# An antibody Fv against a DUF465 protein, side chain by side chain

Our target was a DUF465 domain-containing protein from Desulfovibrionaceae.

Target sequence: MLDWFKTKFHEHRERRRIARELEPESFRVLARELRDLAVIAQRLWPRQHKFYAKIKRIQAEMEQLDKLASKPEFRRLSPEKRMQLRQSLIQSRDQLIETVQTAPSPTSMLQ

Starting Fv: VH: QITLKESGPTLVKPTQTLTLTCTVSGFDLIIYRMHWIRQPPGKALEWLGVIFILDDEEYNAAFMSRLTITKDNSKNQVVLTMNNMDPVDTATYYCARTELLIFGFDYWGQGTLVTVSS VL: DIQMTQSPSSLSASVGDRVTITCKASQDIDNLLAWYQQKPGKAPKLLIYDAKKRFTGVPDRFSGSGYGTDFTFTISSLQPEDIATYFCQQAVEYPATFGQGTKLEIK

Here is the predicted structure of the unmutated complex.
Amino acid sequence: MLDWFKTKFHEHRERRRIARELEPESFRVLARELRDLAVIAQRLWPRQHKFYAKIKRIQAEMEQLDKLASKPEFRRLSPEKRMQLRQSLIQSRDQLIETVQTAPSPTSMLQ
Amino acid sequence: QITLKESGPTLVKPTQTLTLTCTVSGFDLIIYRMHWIRQPPGKALEWLGVIFILDDEEYNAAFMSRLTITKDNSKNQVVLTMNNMDPVDTATYYCARTELLIFGFDYWGQGTLVTVSS
Amino acid sequence: DIQMTQSPSSLSASVGDRVTITCKASQDIDNLLAWYQQKPGKAPKLLIYDAKKRFTGVPDRFSGSGYGTDFTFTISSLQPEDIATYFCQQAVEYPATFGQGTKLEIK
Repeated sequence: MLDWFKTKFHEHRERRRIARELEPESFRVLARELRDLAVIAQRLWPRQHKFYAKIKRIQAEMEQLDKLASKPEFRRLSPEKRMQLRQSLIQSRDQLIETVQTAPSPTSMLQ
Repeated sequence: QITLKESGPTLVKPTQTLTLTCTVSGFDLIIYRMHWIRQPPGKALEWLGVIFILDDEEYNAAFMSRLTITKDNSKNQVVLTMNNMDPVDTATYYCARTELLIFGFDYWGQGTLVTVSS
Repeated sequence: DIQMTQSPSSLSASVGDRVTITCKASQDIDNLLAWYQQKPGKAPKLLIYDAKKRFTGVPDRFSGSGYGTDFTFTISSLQPEDIATYFCQQAVEYPATFGQGTKLEIK
């Protein structure tokens, strides 16, 4: 009895969390985070950085996603498709965070 | 389940305008970038242009004076208009899509051969 | 515009052979390279994107590698159904540009 209630409460909390993460504003927040991280990564690394071209492309795509997520048409995406897109965004964000965290210092770049 | 299909005339006279329609199903057109790409017989693929998810367009500079790409989301259609056709424009014309954060053309139409001759 | 140069232009191999095709970009494209298979009279099919990621449903025998300007596409064990022309494509900027293709034949 008690274990059944704990399981149902966890399932309810998880469903509510997923619903909030699939709201259009959550995608706008992620798009802006990725755009901002891409700008920071480009400033911290020389053009020879091996991800430079990909970082610029990600920035451009996040500007488009920010605008799309503000339109009513975005809700026509299925929950499954929105979850797939969110997973791709999180993966790209984690990659950019790592790039920013491993950027060489100004002194090390003088070598 | 995802399909793209090109339709339009197969024979066009020089100087005429070509209009091709790409009709899609199995995905929502408003959230994908849609491209037109052609292949002259026995030659490499040539990218013509793209219409973005917010209906901005970009064209190959070699063709931009002659190209217009439009989109009708309610009909699931993307339309290529190419003015002043010439025999060198004889090619198979494809529509294709790209998804955000996937950097490749994941689905293509079957293509339609357009012959430009007198 | 970024130019894509493939080699060889044609290749003949036996079933079971390992096949390697190369692609060079005229400038640094990071890992934003795709590989396509095109059979006569058919549209291209996406095999590889981001230089090494297999698209959905693509058999494990197809693989890609490379970064920057030099890229390699490999079929680990050639099958009869792999007879086709293979193209690379840079996905870093517009216009999208394609290699001239490598025609693969079975001996």

Every structure and binding outcome here was predicted by computation, and none was measured in the lab.

## The light chain around K54 and R57

In round one, we had L:N31→D, and predicted binding was stronger. (H: and L: mark the binder's heavy and light chains, target residues have no prefix, and each chain is numbered sequentially.) The asparagine in CDR-L1 had only grazed K54, whereas aspartate formed a salt bridge with it, which probably explained the gain. This became the running best.

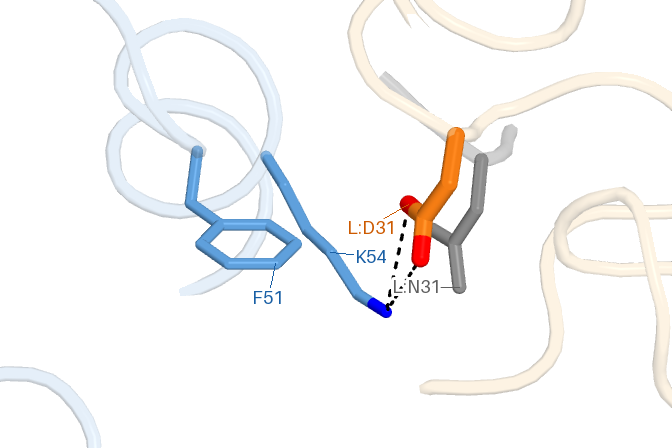
L:N31→D beside F51 and K54, with the old side chain gray, the new one orange and target residues blue. Throughout, dashed lines are the polar contacts of just the one model drawn; the text follows the consensus of the predictions, so the two can differ.

Round two paired L:D31→I with L:Y94→S, and predicted affinity rose. Isoleucine gave up the salt bridge to lie against F51, a natural partner for a hydrophobic side chain. In CDR-L3, serine lost the tyrosine's faint contact with R57. Elsewhere, L:Y67 let go of F51 and H:R33 gained a hydrogen bond to Q64. Neither replacement could take sole credit, and both were carried forward.

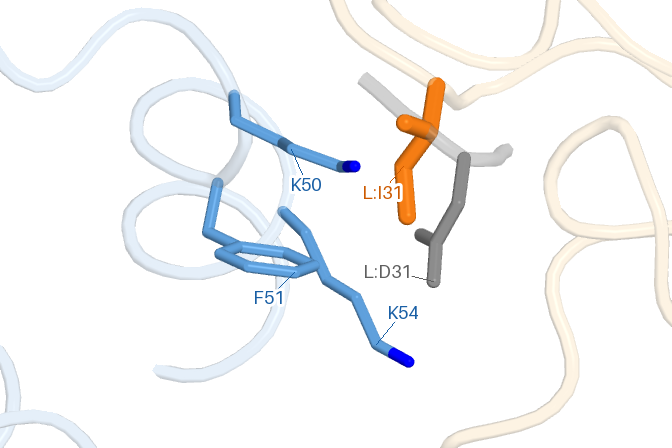
L:D31→I with target residues K50, F51 and K54.

Round three, L:D50→Q, was expected to hurt badly. This CDR-L2 aspartate had rested against K54 in a salt bridge, and with neutral glutamine the Fv could not be placed reliably. The negative charge therefore seemed important.

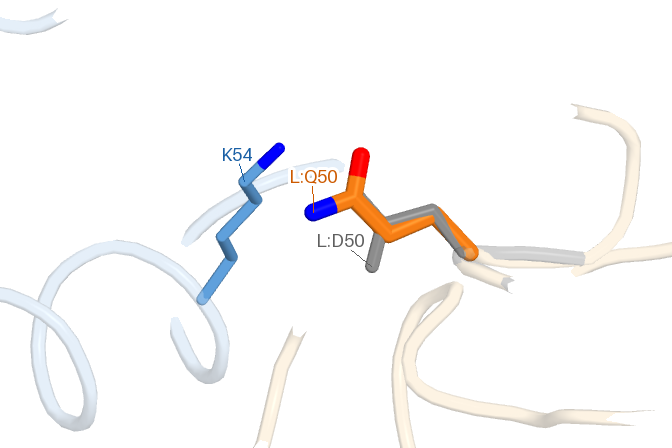
L:D50→Q near K54, with the variant laid onto the earlier design's pose.

With L:I29→R and L:I31→R in round four, predicted affinity fell. Position L:29 had no lasting target contact before or after, while L:R31 lost the packing on F51. That loss, or extra positive charge near a lysine-rich stretch of the target, may have been responsible.

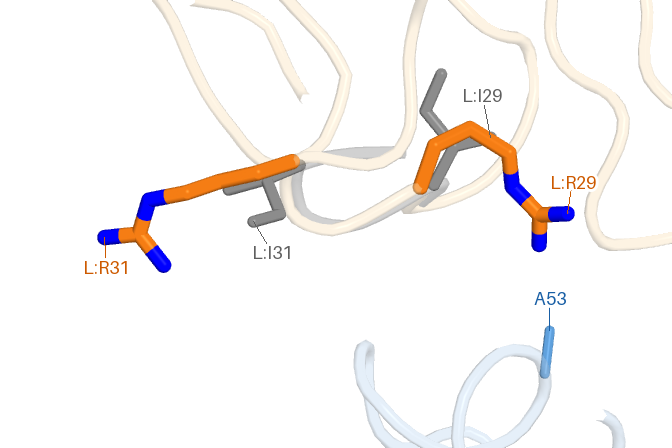
L:I29→R and L:I31→R with A53, the old binder laid onto the new pose.

Round five brought L:A91→R, and predicted binding was far weaker. The alanine had hydrogen-bonded to R57 through its backbone, and the variant gave no trustworthy pose. Arginine has the same backbone, so the likely trouble was its bulk or its charge beside another arginine.

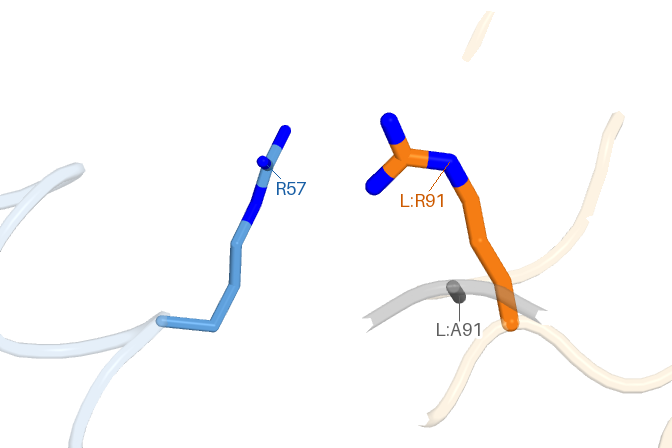
L:A91→R beside target residue R57.

## Along the helix from K54 to L68

Round six combined H:I53→V and H:D56→W in CDR-H2, and predicted affinity fell sharply. Isoleucine had touched K67 and L68, but the shorter valine kept only L68. Tryptophan settled against Q64, which the aspartate had merely brushed, and H:I30 lost L68. Thinner packing and awkward bulk were both plausible causes.

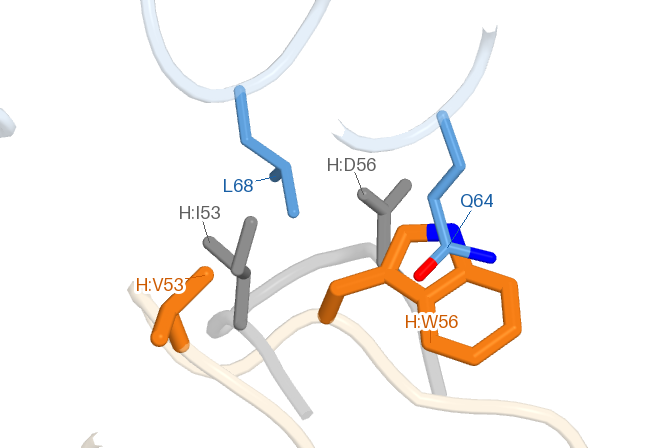
H:I53→V and H:D56→W with Q64 and L68, the old binder laid onto the new pose.

In round seven, H:F103→L weakened predicted binding. The CDR-H3 phenylalanine had spanned K54, R57 and E61, while leucine reached only R57. Long charged side chains have hydrocarbon stems, and a broad ring probably covered them better.

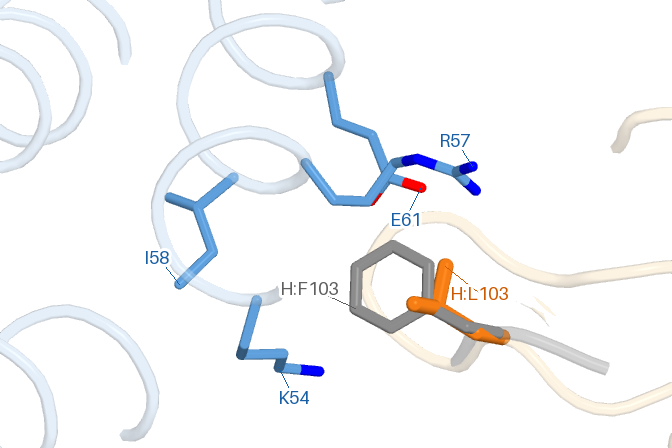
H:F103→L among K54, R57, I58 and E61.

The replacement in round eight, H:D56→Q, was expected to hurt. Aspartate had skimmed Q64 and K67, and glutamine skimmed only Q64, which explained little. Nearby, H:F52 lost Q64 and H:I53 lost K67 while H:L54 gained packing, so the cost may have come from a rearranged loop.

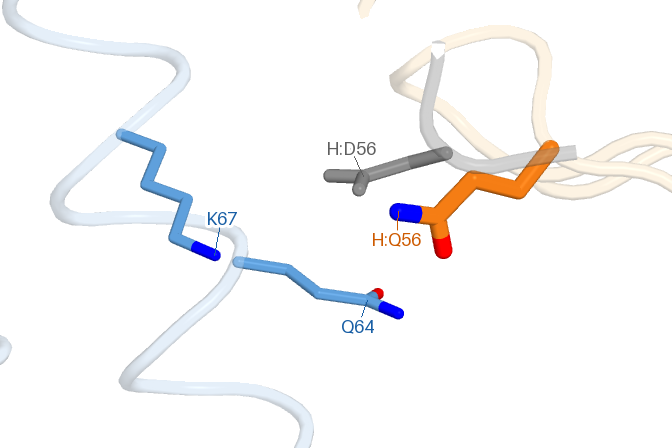
H:D56→Q next to Q64 and K67.

Round nine joined L:D50→K with L:A91→M, and predicted binding was much weaker. No dependable pose remained to inspect. Lysine reversed the charge that had paired with K54, and methionine added bulk where the backbone had bonded to R57. Given rounds three and five, either could have been enough.

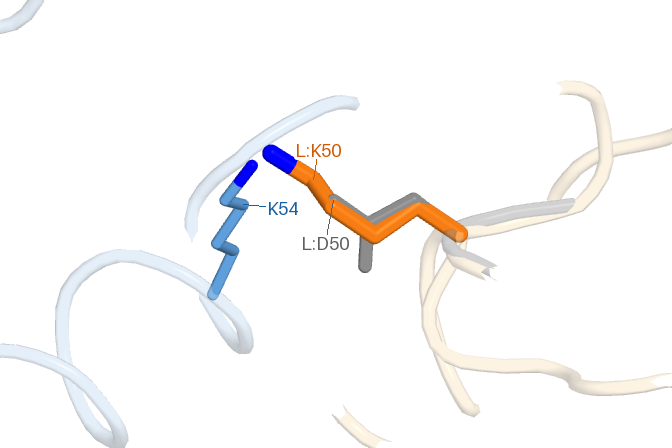
L:D50→K near K54, with the variant laid onto the earlier design's pose.

## The heavy loops from E61 to L85

In round ten, H:I31→L lowered predicted affinity. The CDR-H1 isoleucine had nestled among L68, L77 and L85. Leucine kept L77 and L85 but exchanged L68 for K81. Since these side chains are isomers, the hydrophobic patch appeared sensitive to the position of the branch.

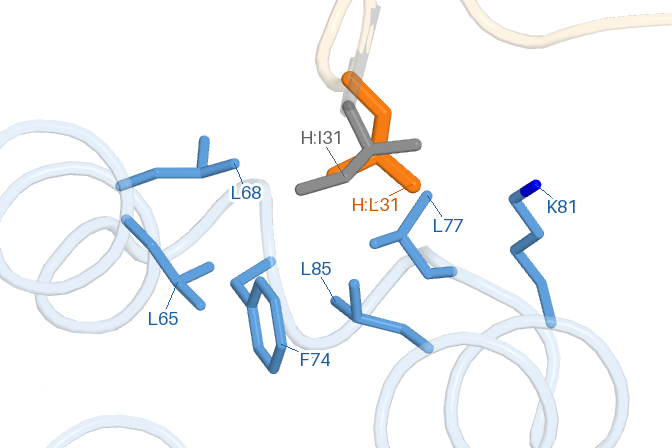
H:I31→L with L65, L68, F74, L77, K81 and L85.

Round eleven tried H:D56→T, and predicted binding was essentially unchanged. Threonine turned a glancing contact with Q64 into packing, and L:I31 picked up K50. Added contact did not guarantee a gain, although compact threonine seemed easier to accommodate than glutamine. The design from round two remained the running best.

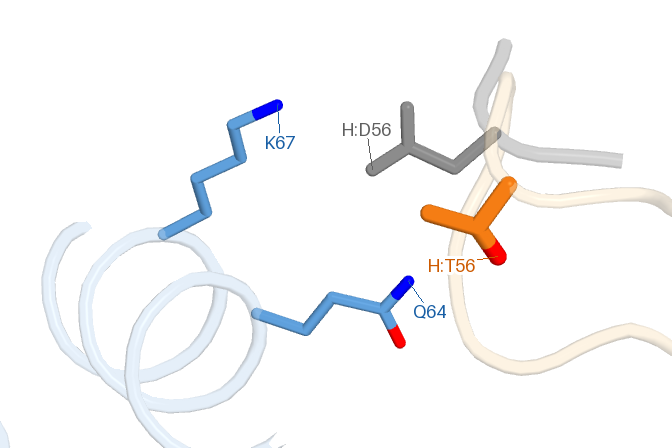
H:D56→T next to Q64 and K67.

Round twelve made H:R33→N and L:S94→Y, and together they were expected to help. Arginine had formed a salt bridge with E61 and a hydrogen bond to Q64, yet asparagine hardly reached either. The restored tyrosine just brushed R57, so the direct contacts did not explain the gain. H:L54, however, now lay against Q64, K67 and L68, suggesting that CDR-H2 sat better on the helix. Both replacements entered the running best, their separate effects unknown.

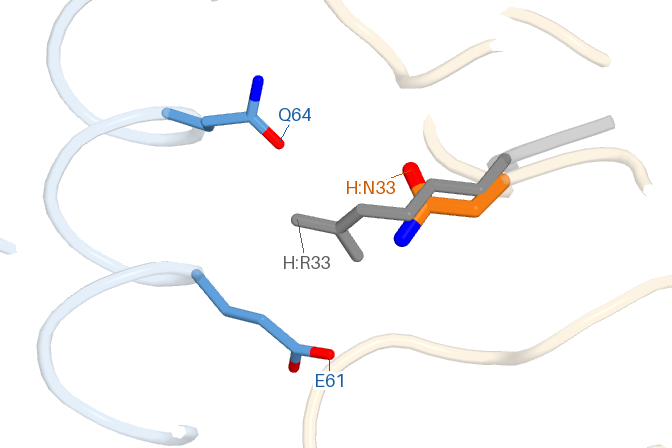
H:R33→N beside E61 and Q64.

## CDR-H3 and the flanking loops

After H:L54→W and H:F103→W in round thirteen, predicted affinity dropped steeply. H:W54 kept Q64 and hydrogen-bonded to it, but lost the leucine's contacts with K67 and L68. H:W103 retained the phenylalanine's partners and added a hydrogen bond to E61. With H:I30 also leaving L68, the new bonds apparently could not offset the lost packing.

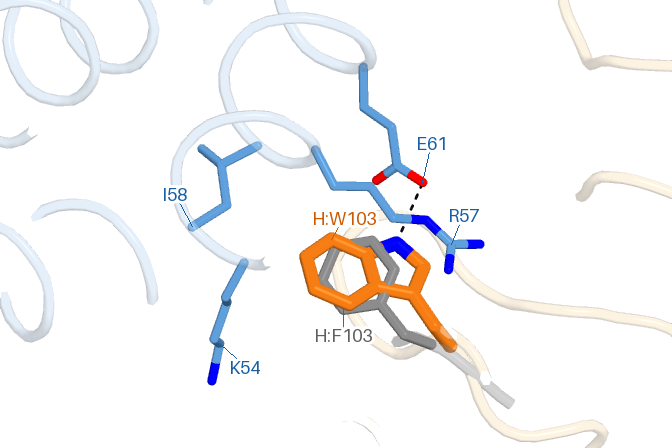
H:F103→W among K54, R57, I58 and E61.

Round fourteen coupled H:N33→R with H:L101→V, and predicted binding was far weaker. Arginine recovered its salt bridge with E61. Valine kept the backbone hydrogen bond to E61 but lost the leucine's packing on I58, M62 and L89, and neighboring H:L100 lost L65. Valine was probably too short for this hydrophobic surface, though the arginine may have contributed.

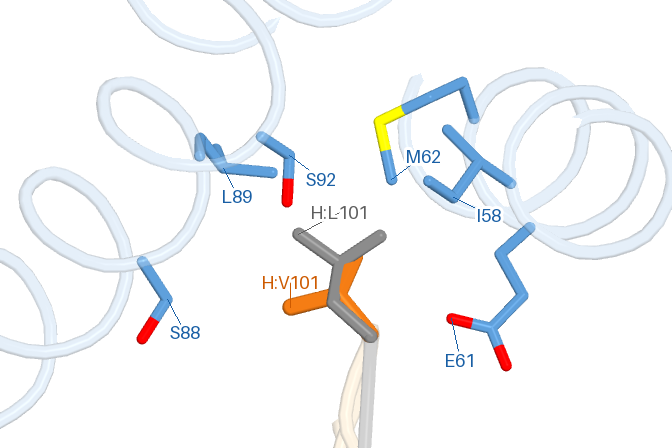
H:L101→V with I58, E61, M62, S88, L89 and S92.

In round fifteen, H:L100→H and H:F103→D were expected to hurt greatly. Leucine had covered E61 and L65, and phenylalanine had covered K54, R57, I58 and E61. The variant's pose was too uncertain to read. Two polar residues presumably spoiled that packing, and aspartate may also have repelled E61.

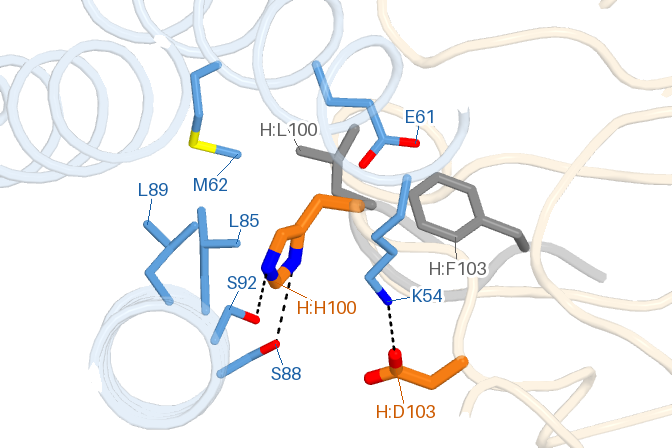
H:L100→H and H:F103→D with K54, E61, M62, L85, S88, L89 and S92.

Round sixteen introduced H:I30→D and L:L32→Y, and predicted affinity fell a long way. Aspartate traded the isoleucine's packing on L68 and R76 for a salt bridge with K71, close to the like-charged E73. Tyrosine kept the leucine's contacts with A53 and K54 and added R57. The whole Fv shifted, gaining salt bridges to R76 and K81 while H:L54 lost L68 and H:L101 lost I58. Charge pairs seemed a poor substitute for that hydrophobic contact.

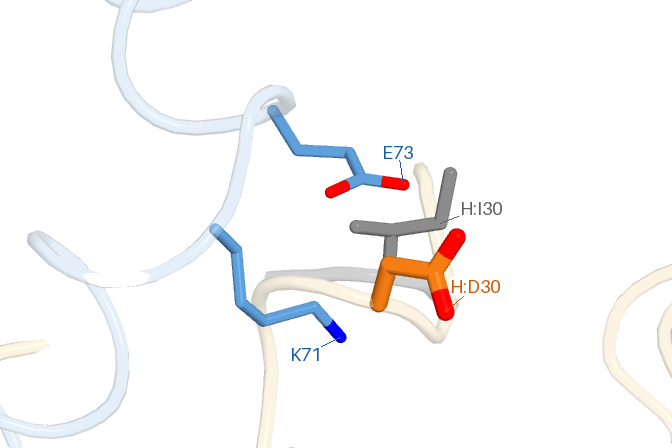
H:I30→D with K71 and E73, the old binder laid onto the new pose.

## The whole interface

The best of the series came from round twelve, with far stronger predicted binding than the start. Because position L:94 had returned to tyrosine, it differed only by L:N31→I and H:R33→N.

Its sequence: VH: QITLKESGPTLVKPTQTLTLTCTVSGFDLIIYNMHWIRQPPGKALEWLGVIFILDDEEYNAAFMSRLTITKDNSKNQVVLTMNNMDPVDTATYYCARTELLIFGFDYWGQGTLVTVSS VL: DIQMTQSPSSLSASVGDRVTITCKASQDIDILLAWYQQKPGKAPKLLIYDAKKRFTGVPDRFSGSGYGTDFTFTISSLQPEDIATYFCQQAVEYPATFGQGTKLEIK

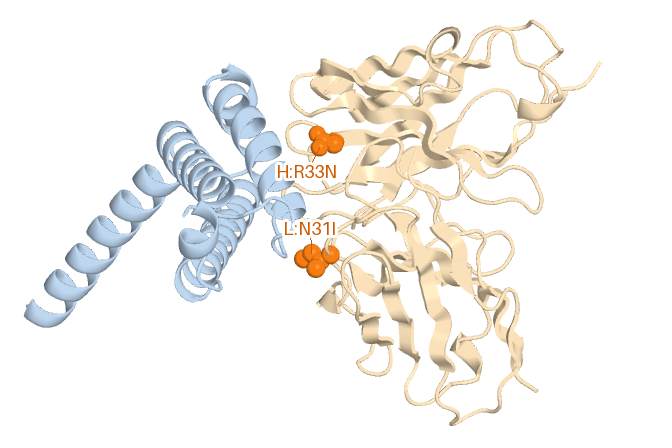
The final complex, with the target pale blue, the binder pale orange and the side chains that differ from the start as orange spheres.

So what did this target want? The predictions favored well-fitted hydrophobic side chains on the heavy loops: leucines at H:100 and H:101 for I58, M62, L65 and L89, and phenylalanine at H:103 from K54 to E61. Around L68 and L77, they favored isoleucines at H:30, H:31 and H:53, with leucine at H:54. Of these positions, only H:31 and H:103 were varied alone. Compact polar residues suited H:33 and H:56.

On the light chain, the predictions favored aspartate at L:50 to pair with K54, a small residue at L:91 beside R57, and isoleucine at L:31 against F51, where aspartate had also improved on asparagine. They disfavored added positive charge near K54 and R57, shorter or polar residues at CDR-H3's contact positions, and combinations that gained hydrogen bonds or salt bridges at the expense of packing on L68 and I58.